# Fitting an antibody to a GIY-YIG nuclease

An alanine at the end of a helix, its small side chain surrounded by aromatic rings from the starting antibody, marks this site on a bacterial GIY-YIG nuclease family protein.

Target sequence: MWYVYILECADHTFYTGITTNLDERLREHNEGNGARYTRGRRPLRLVYSEDARDRSEAQSHEYRIKQLSRKEKSRLIAGGS

Starting antibody Fv: VH: EVQLQQSGVELVRAGSSVKMSCKASGYTFTDYTMNWVKQRPGQGLEWIGYNDPFTGETTYNEKFKGKTTLTVDKSSNTAYMQLRSLTSEDSAVYFCARSRQRFSPRNLAYWGQGTTLTVSS VL: DIQMTQIPSSLSASLGDRVSISCRASQDVEEWLNWYQQKPDGTIKLLIYFADSLASGVPSRFSGSGSGTDYSLTISNLEQEDIATYFCQQDYGTPMTFGGGTKLEIK

This is the structural model for those sequences.
Amino acid sequence: MWYVYILECADHTFYTGITTNLDERLREHNEGNGARYTRGRRPLRLVYSEDARDRSEAQSHEYRIKQLSRKEKSRLIAGGS
Amino acid sequence: EVQLQQSGVELVRAGSSVKMSCKASGYTFTDYTMNWVKQRPGQGLEWIGYNDPFTGETTYNEKFKGKTTLTVDKSSNTAYMQLRSLTSEDSAVYFCARSRQRFSPRNLAYWGQGTTLTVSS
Amino acid sequence: DIQMTQIPSSLSASLGDRVSISCRASQDVEEWLNWYQQKPDGTIKLLIYFADSLASGVPSRFSGSGSGTDYSLTISNLEQEDIATYFCQQDYGTPMTFGGGTKLEIK
Repeated sequence: MWYVYILECADHTFYTGITTNLDERLREHNEGNGARYTRGRRPLRLVYSEDARDRSEAQSHEYRIKQLSRKEKSRLIAGGS
Repeated sequence: EVQLQQSGVELVRAGSSVKMSCKASGYTFTDYTMNWVKQRPGQGLEWIGYNDPFTGETTYNEKFKGKTTLTVDKSSNTAYMQLRSLTSEDSAVYFCARSRQRFSPRNLAYWGQGTTLTVSS
Repeated sequence: DIQMTQIPSSLSASLGDRVSISCRASQDVEEWLNWYQQKPDGTIKLLIYFADSLASGVPSRFSGSGSGTDYSLTISNLEQEDIATYFCQQDYGTPMTFGGGTKLEIK
């Protein structure tokens, strides 16, 4: 099972990624081992996730989410999964 | 159906402590945050804080940080709030409220019936 | 803390009326603004989330609008069951904060 997720950074910006383990990935981000973008914006909070059948579907959806404006991402987060 | 069943009316003396409960059912307890909200008679609502059973994180409104302790028991799907050093200012109705969505503490969609606390001198 | 100012504090209207309640935040809350209804028996439910999204099971005569610091709740075609106190709340920042409430009465 793959997940597409959004983290809210300490500065209220959003980070989108994919993983097979949400708990472990969130921990990695908060330990500074996630991505360069999130390393300086800790602590991170998981605010959205959705299931994907495989990595290809997860990557496709991740790409689509990354194209959204801040307001569109906020509405996606508010609507939930 | 999501249900939040709160413990009953509390009448306690000033200076003592009280622990109230909020038993959850109808959903996966660890997927959602549990918030607590205070309402004094004839007053508005104040957010106290939340537990996140997924991460184990607890976040407090600074106003309540020395007054309250928020905990969860995953085995019984129950959230608890302890209030200490009670004064008349603590007399209020206290609500538990679950977030609408998984993981995010936002949008308090499901509310318990409230627990009325009366502090006597 | 983000302060929420809600106007009016009380409101009296007739069945079938259209009423609006104002909510102003002390800073931009980027539409992270909710509305709640508290019935006379004390029960609370979510009406509107993210400024204008209708919560599940809420009648379409309720609507929300606004952006930045200024938001409103509109109730069209008032019904007897709408007797309640209404609260706005921001969940953009921590602590989450509520407006002072608007008590609606039907004359």

Residues are numbered sequentially along each chain, and the antibody's are labelled heavy or light. All structures and effects come from comparing computer predictions, and none is measured. Each trial is compared with the working design, the best so far, which changes only when mutations are kept.

## Trial 1

What follows from heavy Q101W and light F50Q? The glutamine hydrogen-bonds to the backbone of target I77 and G80, and the phenylalanine packs against target S74, R75 and A78.

Computed binding goes down sharply, and no reliable pose emerges. Crowding by tryptophan or loss of the phenyl ring could be responsible.

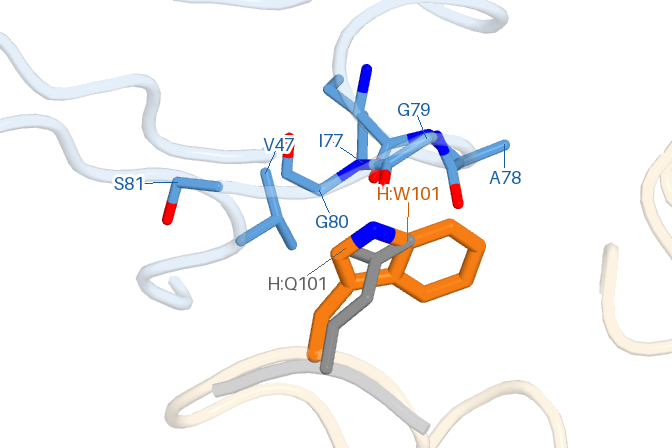
Heavy Q101W overlaid on the earlier pose near target I77 to S81, with the old side chain gray, the new one orange and the target blue. Each close-up shows one of several predicted models, with close polar atoms joined by dashes; the text counts only contacts that most of the models share.

## Trial 2

Heavy R100 hydrogen-bonds to the backbone of target A78 and G79, while heavy R106 forms a salt bridge with target E8. How do R100W and R106E fare?

The pair is predicted to be strongly deleterious. The antibody cannot be placed confidently, plausibly because tryptophan cannot mimic arginine's bonding and glutamate would repel E8.

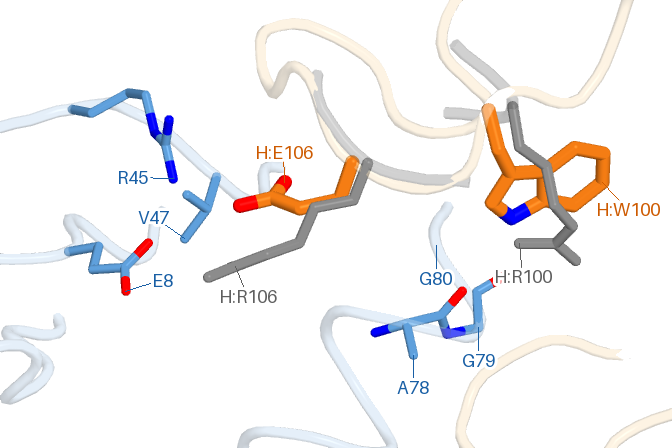
Heavy R100W and R106E overlaid on the earlier pose near target E8, R45, A78 and G79.

## Trial 3

What do heavy F103Y and light M96F do? The phenylalanine rests on target L22, L46 and S49; the methionine has no steady contact.

The variant comes out ahead in the prediction, and both mutations are kept. Heavy Y103 packs against L46 and V47, and its backbone hydrogen-bonds to target R45. Light F96 stays off the target, while light E31 gains a salt bridge to target R75. The loops may have settled differently, though neither mutation can be credited alone.

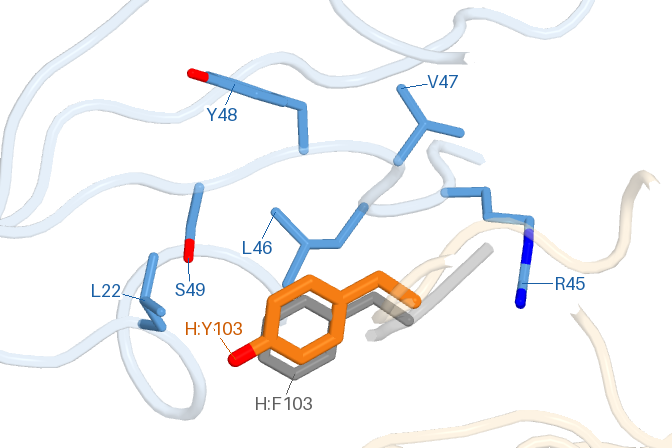
Heavy F103Y beside target L22 and R45 to S49.

## Trial 4

Heavy R102 grazes target V47 and S49, and light W32 covers target S74, I77 and A78. What happens with heavy R102L and light W32Y?

Predicted affinity falls steeply. Leucine makes little contact, tyrosine trades the packing for a hydrogen bond to S74, and heavy Y103 and S104 leave V47. Disturbance of the heavy loop may matter as much as the smaller ring.

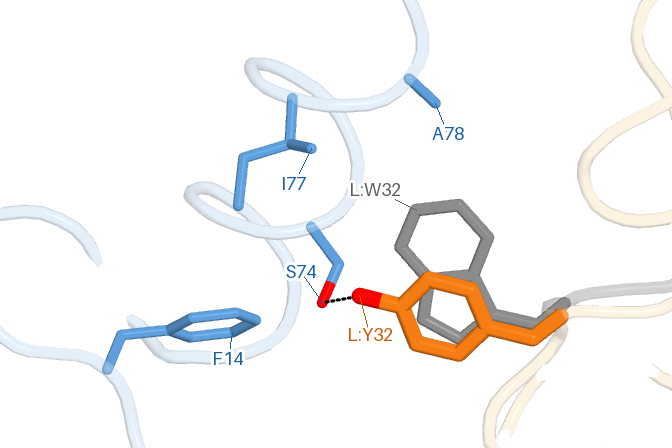
Light W32Y beside target S74, I77 and A78.

## Trial 5

How do heavy Q101N, heavy S104D and light G93D affect the interface? Heavy Q101 now only brushes target I77 to G79, S104 packs on target V47, and the glycine skims target H12.

Computed binding goes up, and all three join the working design. The shorter amide hydrogen-bonds to the backbone of I77 and A78, and light D93 bonds to H12. Heavy D104 packs against V47 and I77, although near the like charge of target E8. The new hydrogen bonds probably outweigh that repulsion.

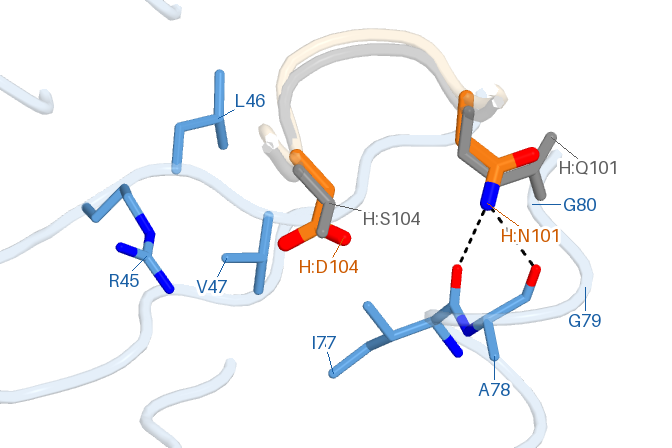
Heavy Q101N and S104D near target V47 and I77 to G80.

## Trial 6

Heavy F54 lies against target L22, D23, L26 and L46, and light Y49 against target A78. What is the effect of heavy F54Y with light Y49Q?

The design comes out behind in the prediction. The new residues hydrogen-bond to the backbone of D23 and A78, respectively, but packing on L26, L46 and A78 disappears. Polar groups may be a poor exchange on these nonpolar surfaces.

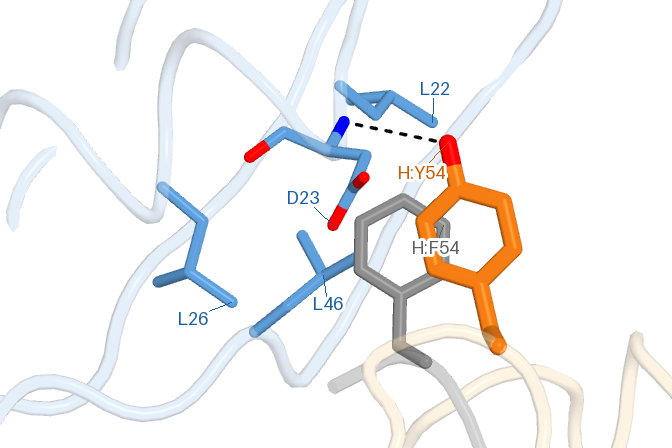
Heavy F54Y beside target L22, D23, L26 and L46.

## Trial 7

What about heavy F54G and light W32F, which remove the ring on the target's leucines and shrink the one on S74, I77 and A78?

Together they are predicted to be neutral. Glycine loses contact and phenylalanine retains only S74, but heavy Y50 and E57 engage target R45, and heavy Y103 regains V47. These gains may compensate, so neither original ring appears indispensable.

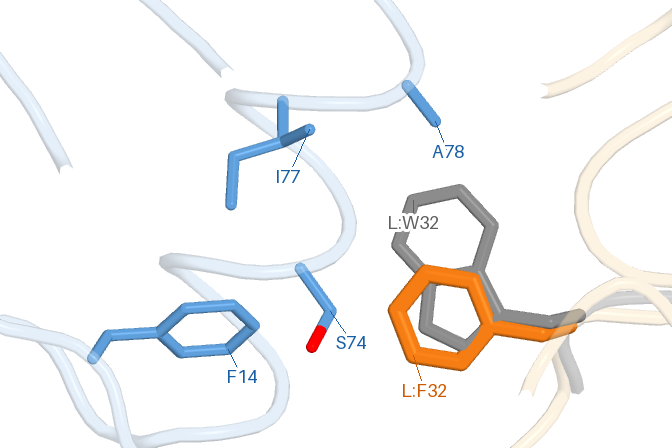
Light W32F beside target S74, I77 and A78.

## Trial 8

Heavy Y103 packs on target L46, and heavy R106 pairs with target E8. Where do Y103M and R106K lead?

Predicted affinity falls a long way. Methionine still meets L46 and lysine still pairs with E8, so the contacts do not explain the loss.

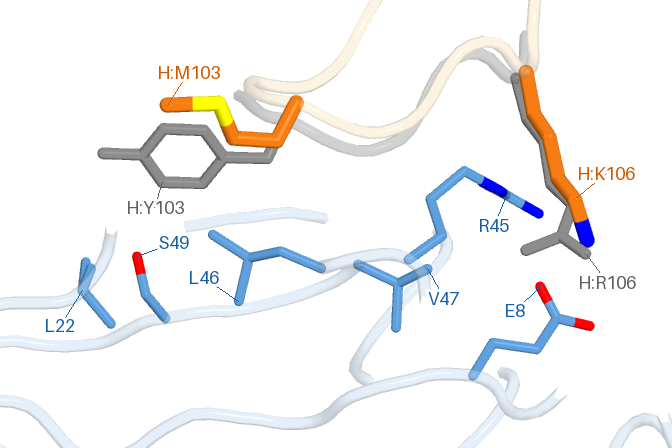
Heavy Y103M and R106K near target E8, R45 and L46.

## Trial 9

What changes with heavy F54M and light D93V? The ring sits on the target's leucine patch and D23; the aspartate hydrogen-bonds to target H12.

Computed binding holds about level. Methionine touches only D23, and valine packs on H12 without the bond. Heavy Y50 packing on target R45 and a restored salt bridge from light E31 to target R75 may offset this.

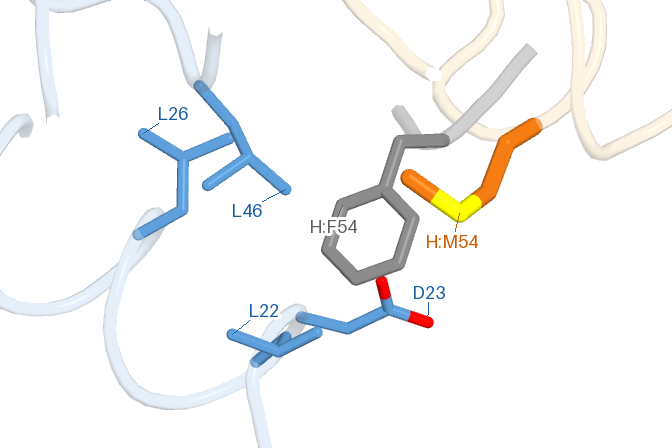
Heavy F54M beside target L22, D23, L26 and L46.

## Trial 10

Heavy F54 covers the target's leucines, light Y49 touches target A78, and light F50 spans target S74, R75 and A78. How do heavy F54H, light Y49I and light F50R perform?

The combination is predicted to be deleterious. Histidine bonds to target D23 but leaves the leucines, and isoleucine loses contact. Arginine retains S74 and A78, while light D52 and S53 release R75, perhaps because the added positive charge repels it.

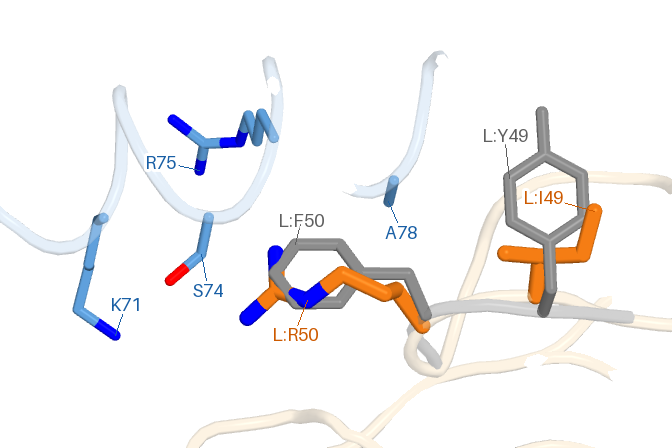
Light F50R and Y49I near target S74, R75 and A78.

## Trial 11

What comes of heavy R100K and light Y92R? The arginine bonds to the backbone of target A78, and the tyrosine leans on target H12.

Predicted affinity is essentially unchanged. Lysine bonds to the backbone of A78 and G79, suggesting that either positive donor serves. Light R92 still packs on H12, though close to the like charge of target R70.

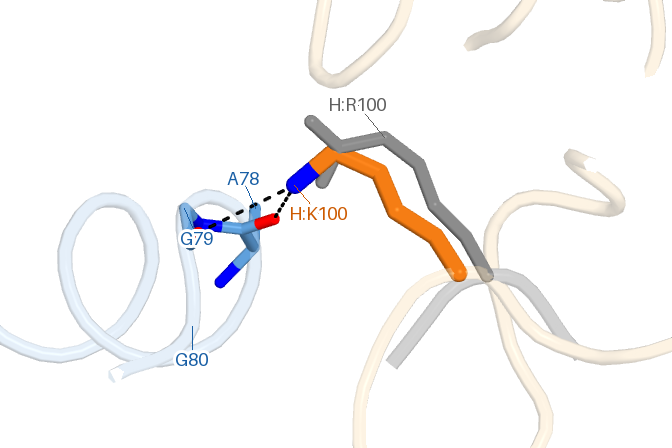
Heavy R100K beside target A78 to G80.

## Trial 12

Heavy R102 lightly touches target V47 and S49, and heavy Y103 rests on target L46. What do R102Y and Y103V bring?

Computed binding goes down. Tyrosine packs on S49 and valine on L46 and V47, while target R45 swaps a hydrogen bond with heavy Y50 for a salt bridge with heavy D104. The contacts offer no clear cause, but replacing either residue has also accompanied an earlier loss.

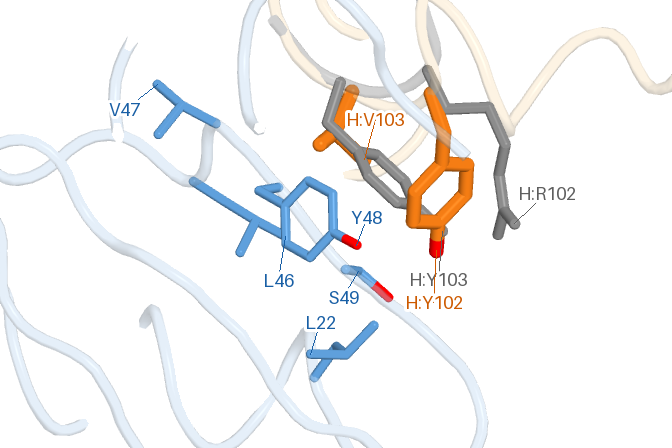
Heavy R102Y and Y103V near target L46, V47 and S49.

## Trial 13

How does the design respond to heavy D104I, light E30Q and light F50S? The aspartate touches target V47 and I77 near E8, the glutamate pairs with target R70, and the ring covers target S74, R75 and A78.

It comes out far behind in the prediction. Isoleucine preserves the packing, but glutamine reduces the salt bridge to a hydrogen bond and serine hardly reaches the helix. Those losses likely outweigh any relief from repulsion by E8.

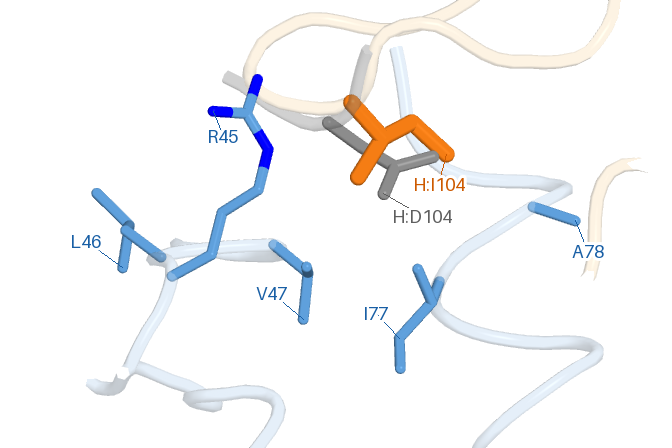
Heavy D104I beside target V47 and I77.

## Trial 14

Light F50 packs along the target helix, and light D52 forms a salt bridge with target R75. What do F50Y and D52E produce?

The result is predicted to be neutral. Tyrosine keeps S74, R75 and A78, while light E52 and S53 lose R75. Retaining a ring here may matter more than those polar contacts.

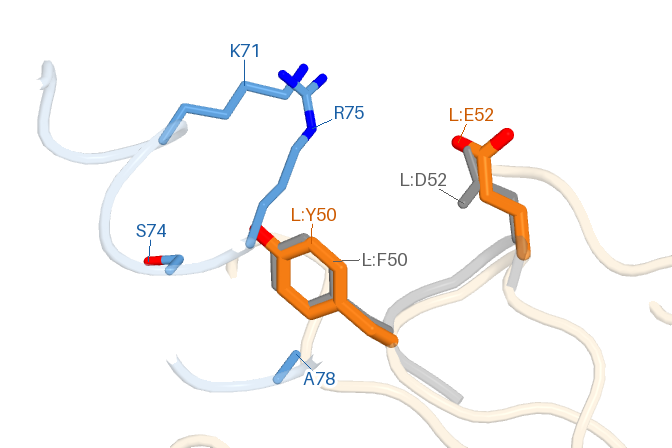
Light F50Y and D52E near target S74, R75 and A78.

## Trial 15

Neither heavy T33 nor light A55 steadily contacts the target. What happens with heavy T33V and light A55E?

The pair is predicted to be beneficial and is kept. Valine just reaches target R45, and glutamate makes no steady contact. Heavy D52 now forms a salt bridge with R45, heavy Y50 switches from bonding to packing against it, and heavy Y103 reaches target L22. The benefit is probably indirect.

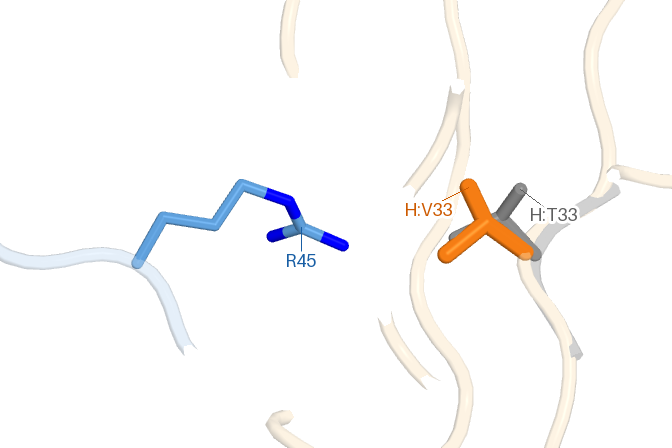
Heavy T33V beside target R45.

## Trial 16

Light E31 pairs with target K71 and R75, and light W32 covers target S74, I77 and A78. How do E31Q and W32E compare?

Predicted affinity falls markedly. Both replacements make only glancing contact, and light E30 loses its salt bridge to target R70. Giving up charge pairing and aromatic packing together likely loosens the hold on this helix.

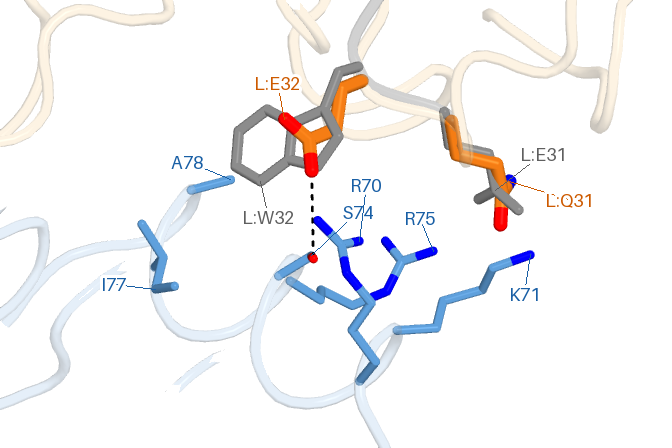
Light E31Q and W32E near target R70, K71, S74, R75, I77 and A78.

## Trial 17

What results from heavy D104Y and light S53T? The aspartate packs on target V47 near E8, and the serine hydrogen-bonds to target R75.

Computed binding goes down. Threonine keeps the bond and tyrosine reaches V47, I77 and A78, but heavy F54 loses target L46, heavy R100 loses A78 and heavy Y103 loses target L22. The bulky ring may displace its neighbours.

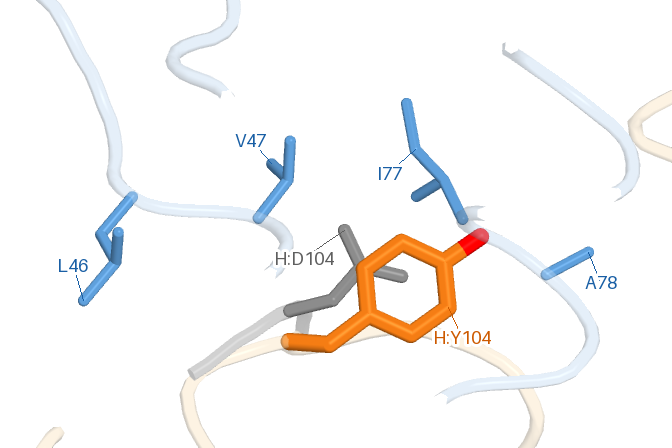
Heavy D104Y beside target V47, I77 and A78.

## What this target wants

The best design, from trial 15, is predicted to bind far better than the start. It carries heavy T33V, Q101N, F103Y and S104D, with light A55E, G93D and M96F.

Final antibody Fv: VH: EVQLQQSGVELVRAGSSVKMSCKASGYTFTDYVMNWVKQRPGQGLEWIGYNDPFTGETTYNEKFKGKTTLTVDKSSNTAYMQLRSLTSEDSAVYFCARSRNRYDPRNLAYWGQGTTLTVSS VL: DIQMTQIPSSLSASLGDRVSISCRASQDVEEWLNWYQQKPDGTIKLLIYFADSLESGVPSRFSGSGSGTDYSLTISNLEQEDIATYFCQQDYDTPFTFGGGTKLEIK

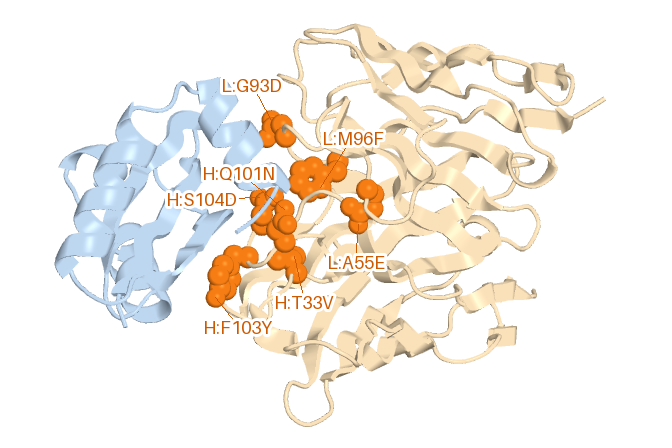
The final complex, with the target pale blue, the antibody pale orange and mutated side chains as orange spheres.

Most mutations were tried in groups, so individual preferences are inferences.

Along the target helix, the predictions favor aromatic rings at light 32 and 50 over S74 to A78, with acids at light 30 and 31 facing R70, K71 and R75. Where the helix ends, its exposed backbone suits hydrogen-bond donors: arginine or lysine at heavy 100 and asparagine at heavy 101.

Across the target's strands, they favor tyrosine at heavy 103 against L46, arginine at heavy 102 near S49, and arginine at heavy 106 paired with E8. Heavy Y50 and D52 complement R45. Heavy 54 and light 92 and 93 tolerate some substitution.

The predictions argue against bulky rings at heavy 100, 101 and 104, nonaromatic residues at light 32 and 50 or heavy 103, and neutralizing the acids that face the basic helix.